The starting design is an 86-residue minibinder against a metal-binding protein from Methanomicrobiaceae.

Target: MKNELVIEWKHVGRDIENTCERCGVTGRAVMDVVEQIHPILEEEGIAVRFVETVLENEAIADSNSILFNGVPLENLIEGMEVTSTPCASCSCITGQDNVECRAIEYNGERYESIPPELIARAALKALGLE

Starting binder: QNFFNFNAPSLWGLDPRSPEYRERRAEFRAAAFAALDELEREGATEPRLPVVYLYARIFLPGDEEELKAEIRRHYERVKRRLRRRR

Computed backbone of the complex, before any changes:
């Protein structure tokens, strides 16, 4: 098992409070998961780092992506696929019409914001990559 | 490895008073204890620490502190038994 877990959240917009709605919800979920797992993993000698990466608007297709030790969430959970859906909130942020933003499809469900459960599962998978 | 294969139903977002919550809670508890017992049976020492405890911490609602503590105590017992086998 790895001795460090680096969780990177990539998003357009200046910060968690000045980004699109689905990104903001996801960012809070990531922070909640990090806050919960950090003391547990620290007890076992595993460092946890959270990295927030602000993207230029031109990279909006990568907005709201989460990486665990450099591995994308969708590559850690079997059967998960990336898609895009219309995003009015991102249209406001970018000033462009008809913007589509990243979404995840998994088990017949579509997630425009990524719930803490999937973030935690991906974190556990990443720690097991030996 | 068995920690990666821990599968328990999520209680996230369920009404704690619902029959579905009670059923999934029982399944969660059973799966958590079985995973810890399997860890002990396999004699695993590191680094398979607290996937089950981590899942319990995240997937159980905040008002399930008694169940979280029960799982933590069982995990600590398994850890002690594994250390004694060395």

The binder's second helix lies across the target's helices, with Val51, Leu54 and Tyr55 against target Leu124, and Ile58 against target Ile37. From its third helix, Arg72 and Lys79 form salt bridges with target Glu43 and Glu44, respectively. All structures and outcomes here are computed, and none has been measured. Each design is made from the best design so far and compared with it.

## Positions 4 and 50

True or false: swapping phenylalanine 4 to tyrosine and proline 50 to alanine would boost affinity? False; predicted affinity stays about level, and neither swap is kept. The binder's loop loses its contact with target Gly128, which seems dispensable, while Ala50 rests on target Glu44 as proline did.

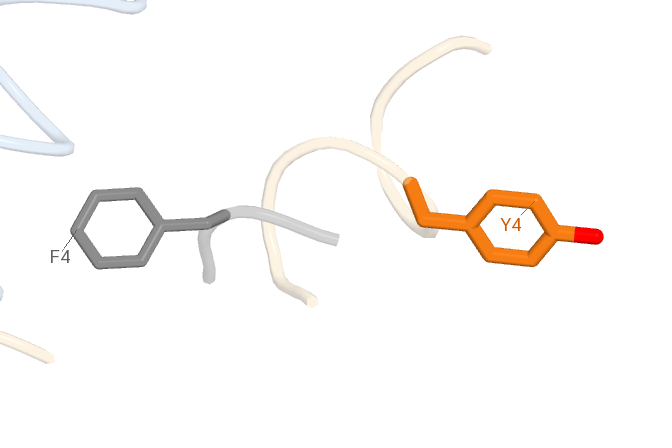
Phenylalanine 4 to tyrosine, with no target residue close enough to draw; close-ups show old side chains gray, new ones orange and target residues blue. Dashes in these pictures mark polar contacts in a single prediction; the text goes by what most predictions agree on, which may be fewer bonds.

## Positions 4 and 49

Does the design with phenylalanine 4 to histidine and leucine 49 to tyrosine bind less well? No, it is predicted to bind about as well, and is set aside. His4 trades target Gly128 for a brush with Lys125. Tyr49 newly reaches target Met1, Ile46 and Leu127, but the binder shifts and its Pro47 leaves Met1, perhaps offsetting the gain.

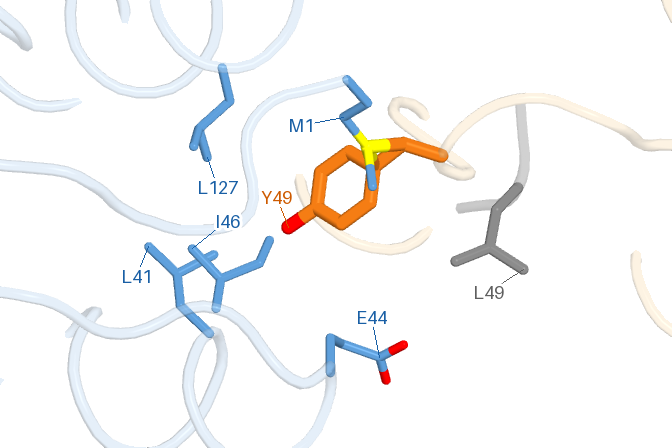
Leucine 49 to tyrosine, with target Met1, Leu41, Glu44, Ile46 and Leu127.

## Positions 1 and 10

Could glutamine 1 to arginine and serine 10 to histidine tighten the binder's grip? No, they are predicted to reduce binding, and both are dropped. Gln1 had no lasting contact and Ser10 only grazed target Glu117. The new design cannot be placed reliably, so contacts offer no explanation.

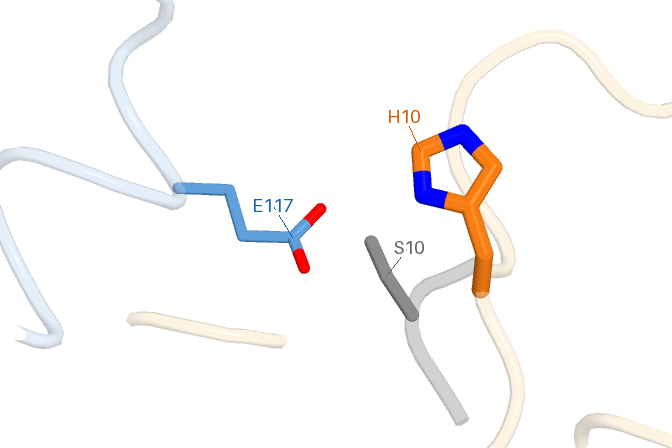
Serine 10 to histidine, laid onto the earlier pose, with target Glu117.

## Positions 49 and 58

Are leucine 49 to alanine and isoleucine 58 to leucine likely to strengthen binding? No, they are expected to weaken it, so neither stays. The binder's position becomes uncertain. Leu49 had no stable contact, whereas Ile58 sat on target Ile37; leucine's different branching may fit less well there, though the swaps are not separated.

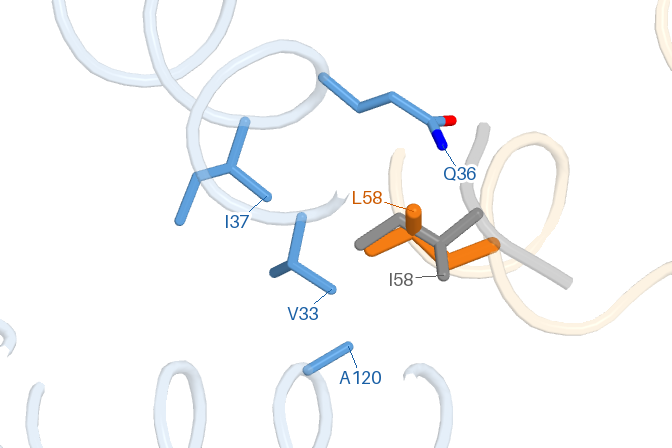
Isoleucine 58 to leucine, with target Val33, Gln36, Ile37 and Ala120.

## Positions 10 and 47

Do serine 10 to proline and proline 47 to glutamine raise, lower or preserve binding? They roughly preserve predicted binding and are not adopted. Pro10 settles against target Glu117. Gln47 keeps only a light touch on target Met1, which binder Pro50 now covers, so contacts seem mostly redistributed.

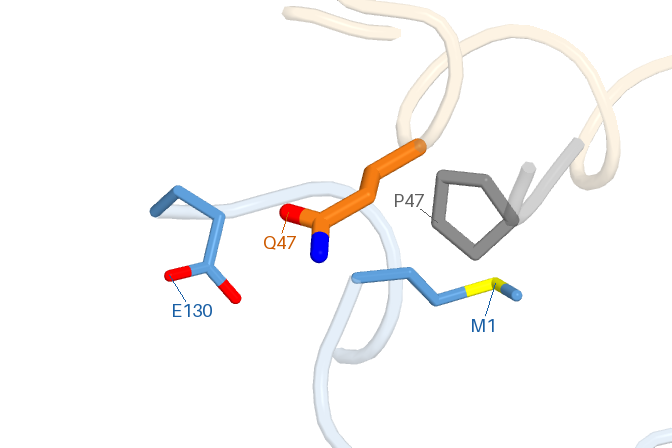
Proline 47 to glutamine, with target Met1 and Glu130.

## Position 59

Is phenylalanine 59 to isoleucine expected to enhance or reduce affinity? It is expected to do neither, and phenylalanine stays. The smaller side chain keeps target Glu117 but loses Ala120, suggesting that an aromatic ring is not essential here.

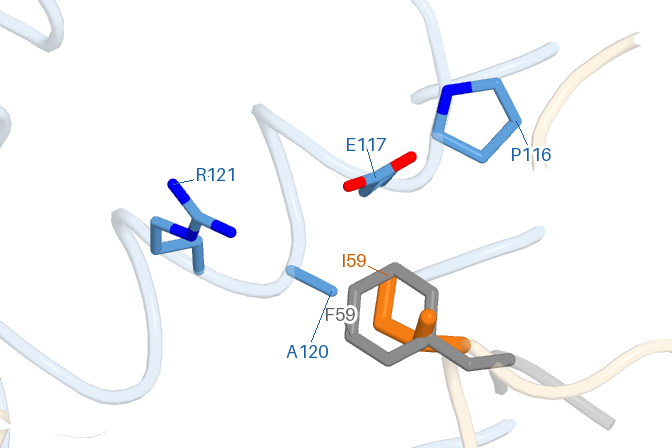
Phenylalanine 59 to isoleucine, with target Pro116, Glu117, Ala120 and Arg121.

## Positions 10 and 57

True or false: serine 10 to isoleucine with arginine 57 to glutamine would boost affinity? False; predicted affinity falls, and the pair is dropped. Ser10 lay near target Glu117 and Arg57 against target Ile40. No dependable arrangement emerges to show which swap matters.

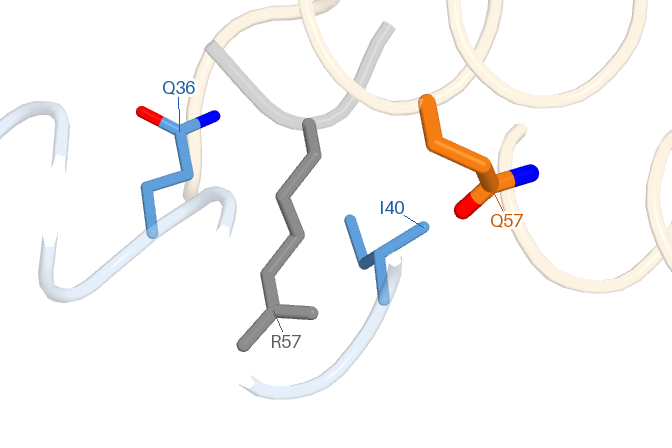
Arginine 57 to glutamine, with target Gln36 and Ile40.

## Positions 49 and 55

Does the design with leucine 49 to arginine and tyrosine 55 to arginine bind less well? Yes, it is predicted to, and is discarded. Tyr55 had covered target Leu124, while Leu49 held no steady contact. With the new complex uncertain, neither arginine can be singled out.

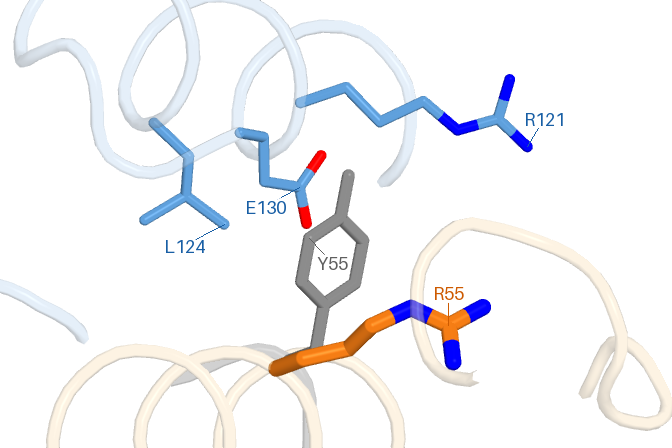
Tyrosine 55 to arginine, with target Arg121, Leu124 and Glu130.

## Positions 50 and 57

Could proline 50 to glutamine and arginine 57 to glutamine tighten the grip? Yes, predicted binding improves greatly, making this the best design so far.

Proline only leaned on target Glu44 and could not donate a hydrogen bond. Gln50 donates one to Glu44 and also lies against target Met1, while binder Tyr53 gains contact with Glu44. Gln57 stays on target Ile40. The new bond is a plausible cause, but the swaps share the credit. Gln57 also appeared in a design predicted to be weaker, so its companion swap matters.

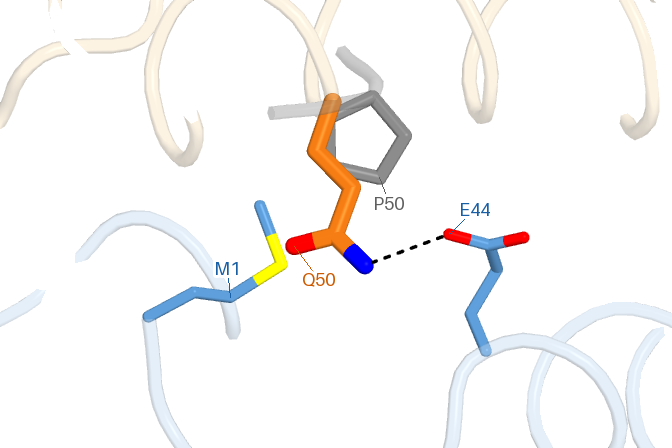
Proline 50 to glutamine, with target Met1 and Glu44.

## Position 55

Is tyrosine 55 to lysine likely to strengthen binding? Yes, it is predicted to, and it is carried forward.

Lys55 keeps target Leu124, reaches Leu129 and Glu130, and hydrogen-bonds to the Glu130 backbone. Its slender chain and charged tip may suit this hydrophobic patch beside the target's acidic end. The binder also shifts: Gln50 adds a bond to the target's Glu44 backbone, Val51 meets target Leu129, and Ile58 trades target Gln36 and Ile40 for Ala120, while Phe59 leaves target Glu117.

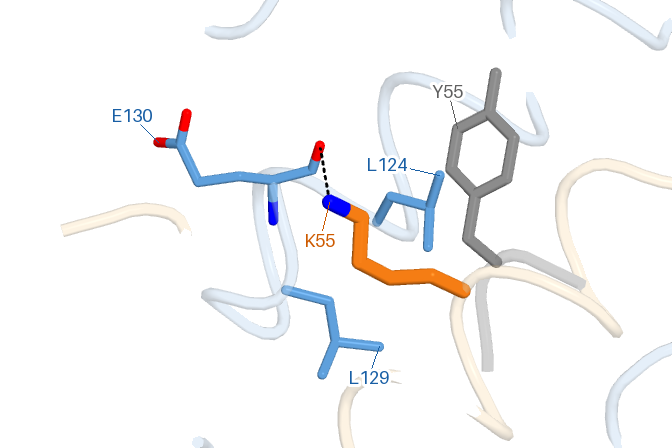
Tyrosine 55 to lysine, with target Leu124, Leu129 and Glu130.

## Position 50

Does glutamine 50 to arginine raise, lower or preserve binding? It sharply lowers predicted binding, so glutamine stays. Arg50 keeps the Met1 contact and backbone bond and forms a salt bridge with target Glu44. Yet binder Tyr53, Leu54 and Ile58 lose target Glu44, Leu41 and Ala120, respectively. The longer side chain may unseat the helix, at a cost that binder Trp12's new contacts do not repay.

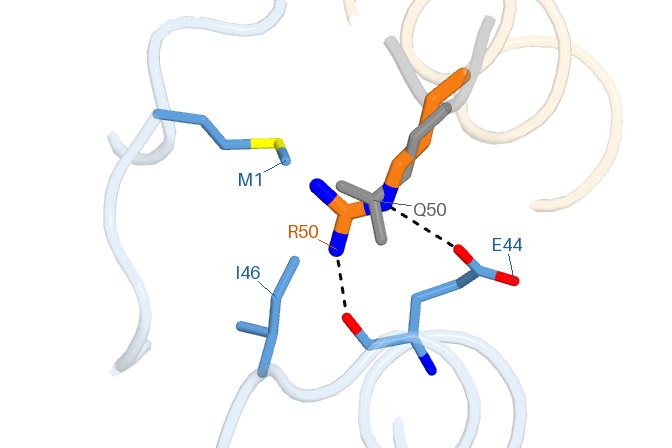
Glutamine 50 to arginine, with target Met1, Glu44 and Ile46.

## Positions 12 and 55

Are tryptophan 12 to tyrosine and lysine 55 to isoleucine expected to enhance or reduce affinity? They are expected to reduce it greatly, and both are dropped. No reliable placement remains. Tyrosine offers less surface than Trp12 laid on target Pro116 and Glu117, and isoleucine cannot make lysine's bond to target Glu130; either could matter.

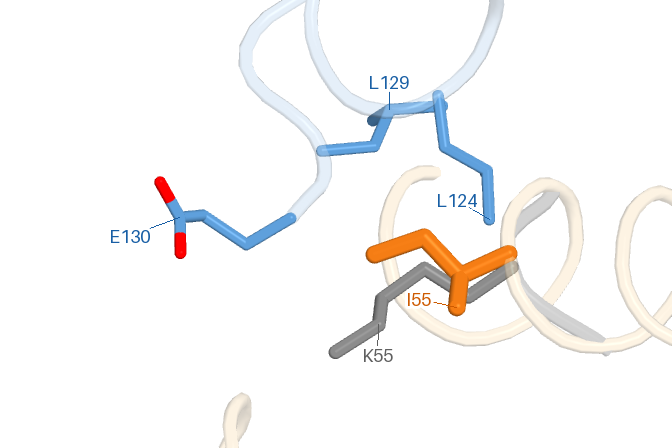
Lysine 55 to isoleucine, laid onto the earlier pose, with target Leu124, Leu129 and Glu130.

## Positions 72 and 75

True or false: arginine 72 to tyrosine with tyrosine 75 to arginine would boost affinity? False; predicted affinity drops steeply, and the pair is rejected. Arg72 formed a salt bridge with target Glu43, and Tyr75 hydrogen-bonded to target Glu44. Exchanging them preserves net charge but leaves the complex uncertain, suggesting that each group's placement matters.

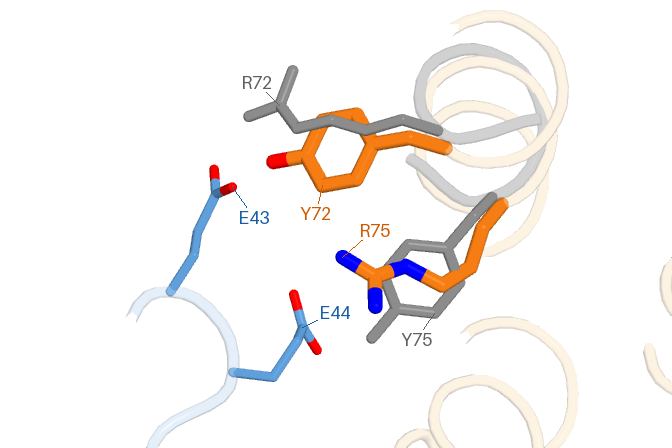
Arginine 72 to tyrosine and tyrosine 75 to arginine, laid onto the earlier pose, with target Glu43 and Glu44.

## Positions 45 and 51

Does the design with threonine 45 to serine and valine 51 to glutamate bind less well? No, it is predicted to bind better, and both swaps are kept. Position 45 has no lasting contact either way. Glu51 retains target Leu129 and adds Met1, perhaps through its longer reach, and binder Phe59 regains target Glu117. Neither swap is tried alone.

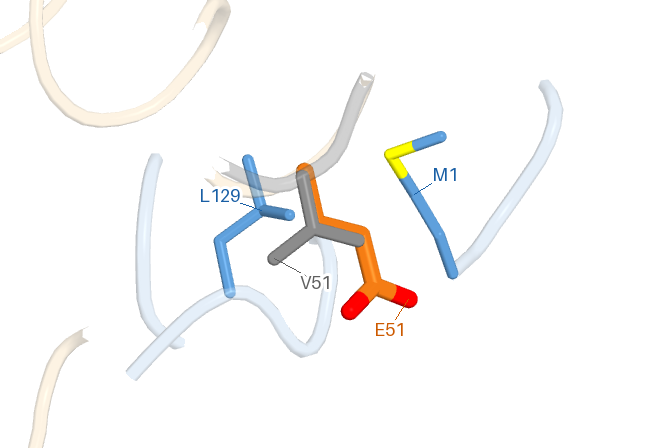
Valine 51 to glutamate, with target Met1 and Leu129.

## Position 72

Could arginine 72 to asparagine tighten the grip? No, it is predicted to reduce binding, and arginine stays. Short, neutral Asn72 loses the salt bridge with target Glu43, and binder Phe59 slips off target Glu117. Both replacements tried at 72 point to a need for a long, positive side chain.

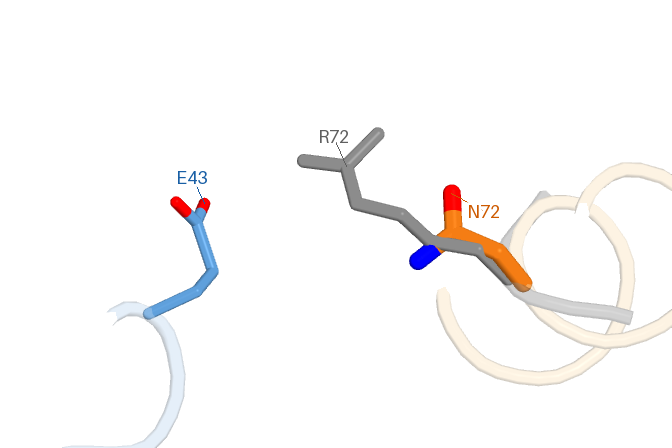
Arginine 72 to asparagine, with target Glu43.

## Position 53

Is tyrosine 53 to asparagine likely to strengthen binding? No, it is expected to weaken it greatly, so it is dropped. Asn53 no longer reaches target Glu44. Binder Gln50 loses its bond to that residue's backbone, and binder Tyr75 its bond too. Despite new contacts elsewhere, the ring seems needed to support this network.

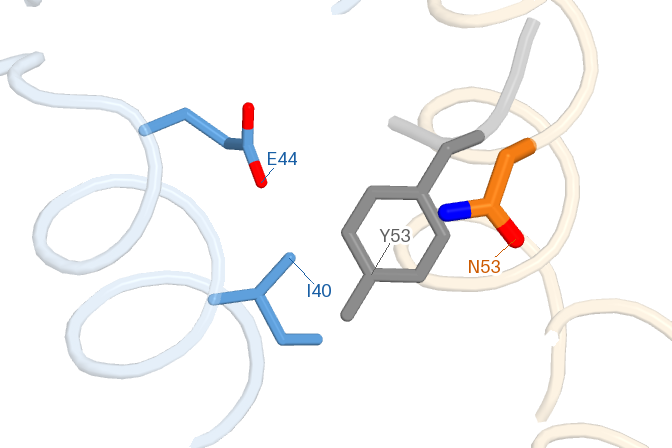
Tyrosine 53 to asparagine, with target Ile40 and Glu44.

## Positions 53 and 60

Do tyrosine 53 to histidine and leucine 60 to phenylalanine raise, lower or preserve binding? They lower predicted binding greatly, and neither stays. His53 only skims target Glu44, and position 60 remains without steady contact. Binder Phe59 loses target Glu117 and Leu124, though binder Phe6 and Trp12 gain contacts. The smaller ring may fall short as asparagine did, but Phe60 could contribute.

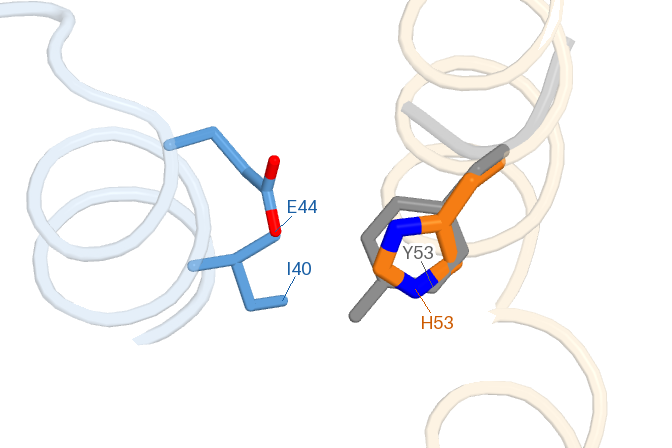
Tyrosine 53 to histidine, with target Ile40 and Glu44.

## Positions 47 and 59

Are proline 47 to serine and phenylalanine 59 to methionine expected to enhance or reduce affinity? They are expected to enhance it, and both are kept. Position 47 has no stable contact before or after. Phe59 lay against target Glu117, Arg121 and Leu124, whereas Met59 just brushes Leu124, and binder Lys55 loses a bond to the target's Leu129 backbone. These contacts do not explain the gain.

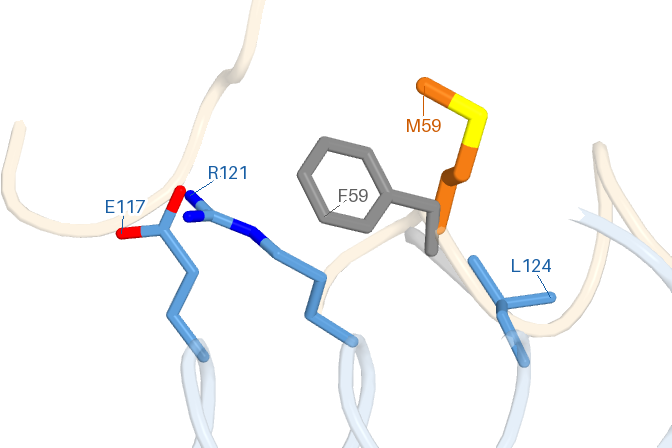
Phenylalanine 59 to methionine, with target Glu117, Arg121 and Leu124.

## What the target wants

That last design is the best overall, with a confidently modelled interface and far better predicted binding than the start. It carries Ser45, Ser47, Gln50, Glu51, Lys55, Gln57 and Met59.

Final binder: QNFFNFNAPSLWGLDPRSPEYRERRAEFRAAAFAALDELEREGASESRLQEVYLKAQIMLPGDEEELKAEIRRHYERVKRRLRRRR

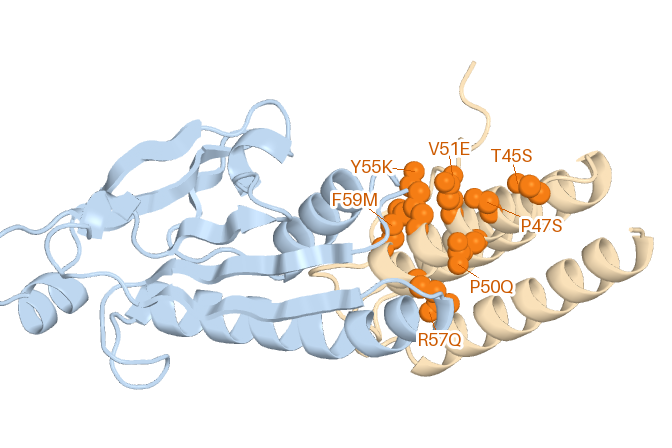
The final complex, with the target pale blue, the binder pale orange and side chains that differ from the start as orange spheres.

The predictions favor surrounding target Glu44 with a neutral hydrogen-bond donor at binder position 50 and tyrosines at 53 and 75, while Arg72 pairs with target Glu43. They favor hydrophobic side chains at 54 and 58, covering target Met1, Leu41, Ile37, Ala120 and Leu124. Lysine suits position 55 beside target Leu124, and the best design places Glu51 against target Met1 and Leu129, Gln57 against target Ile40, and Trp12 against target Pro116 and Glu117. Positions 4, 47 and 59 look more tolerant.

The predictions argue against shrinking Tyr53, removing the charge at 72, or putting arginine at 50, where a new salt bridge comes at the expense of neighboring packing.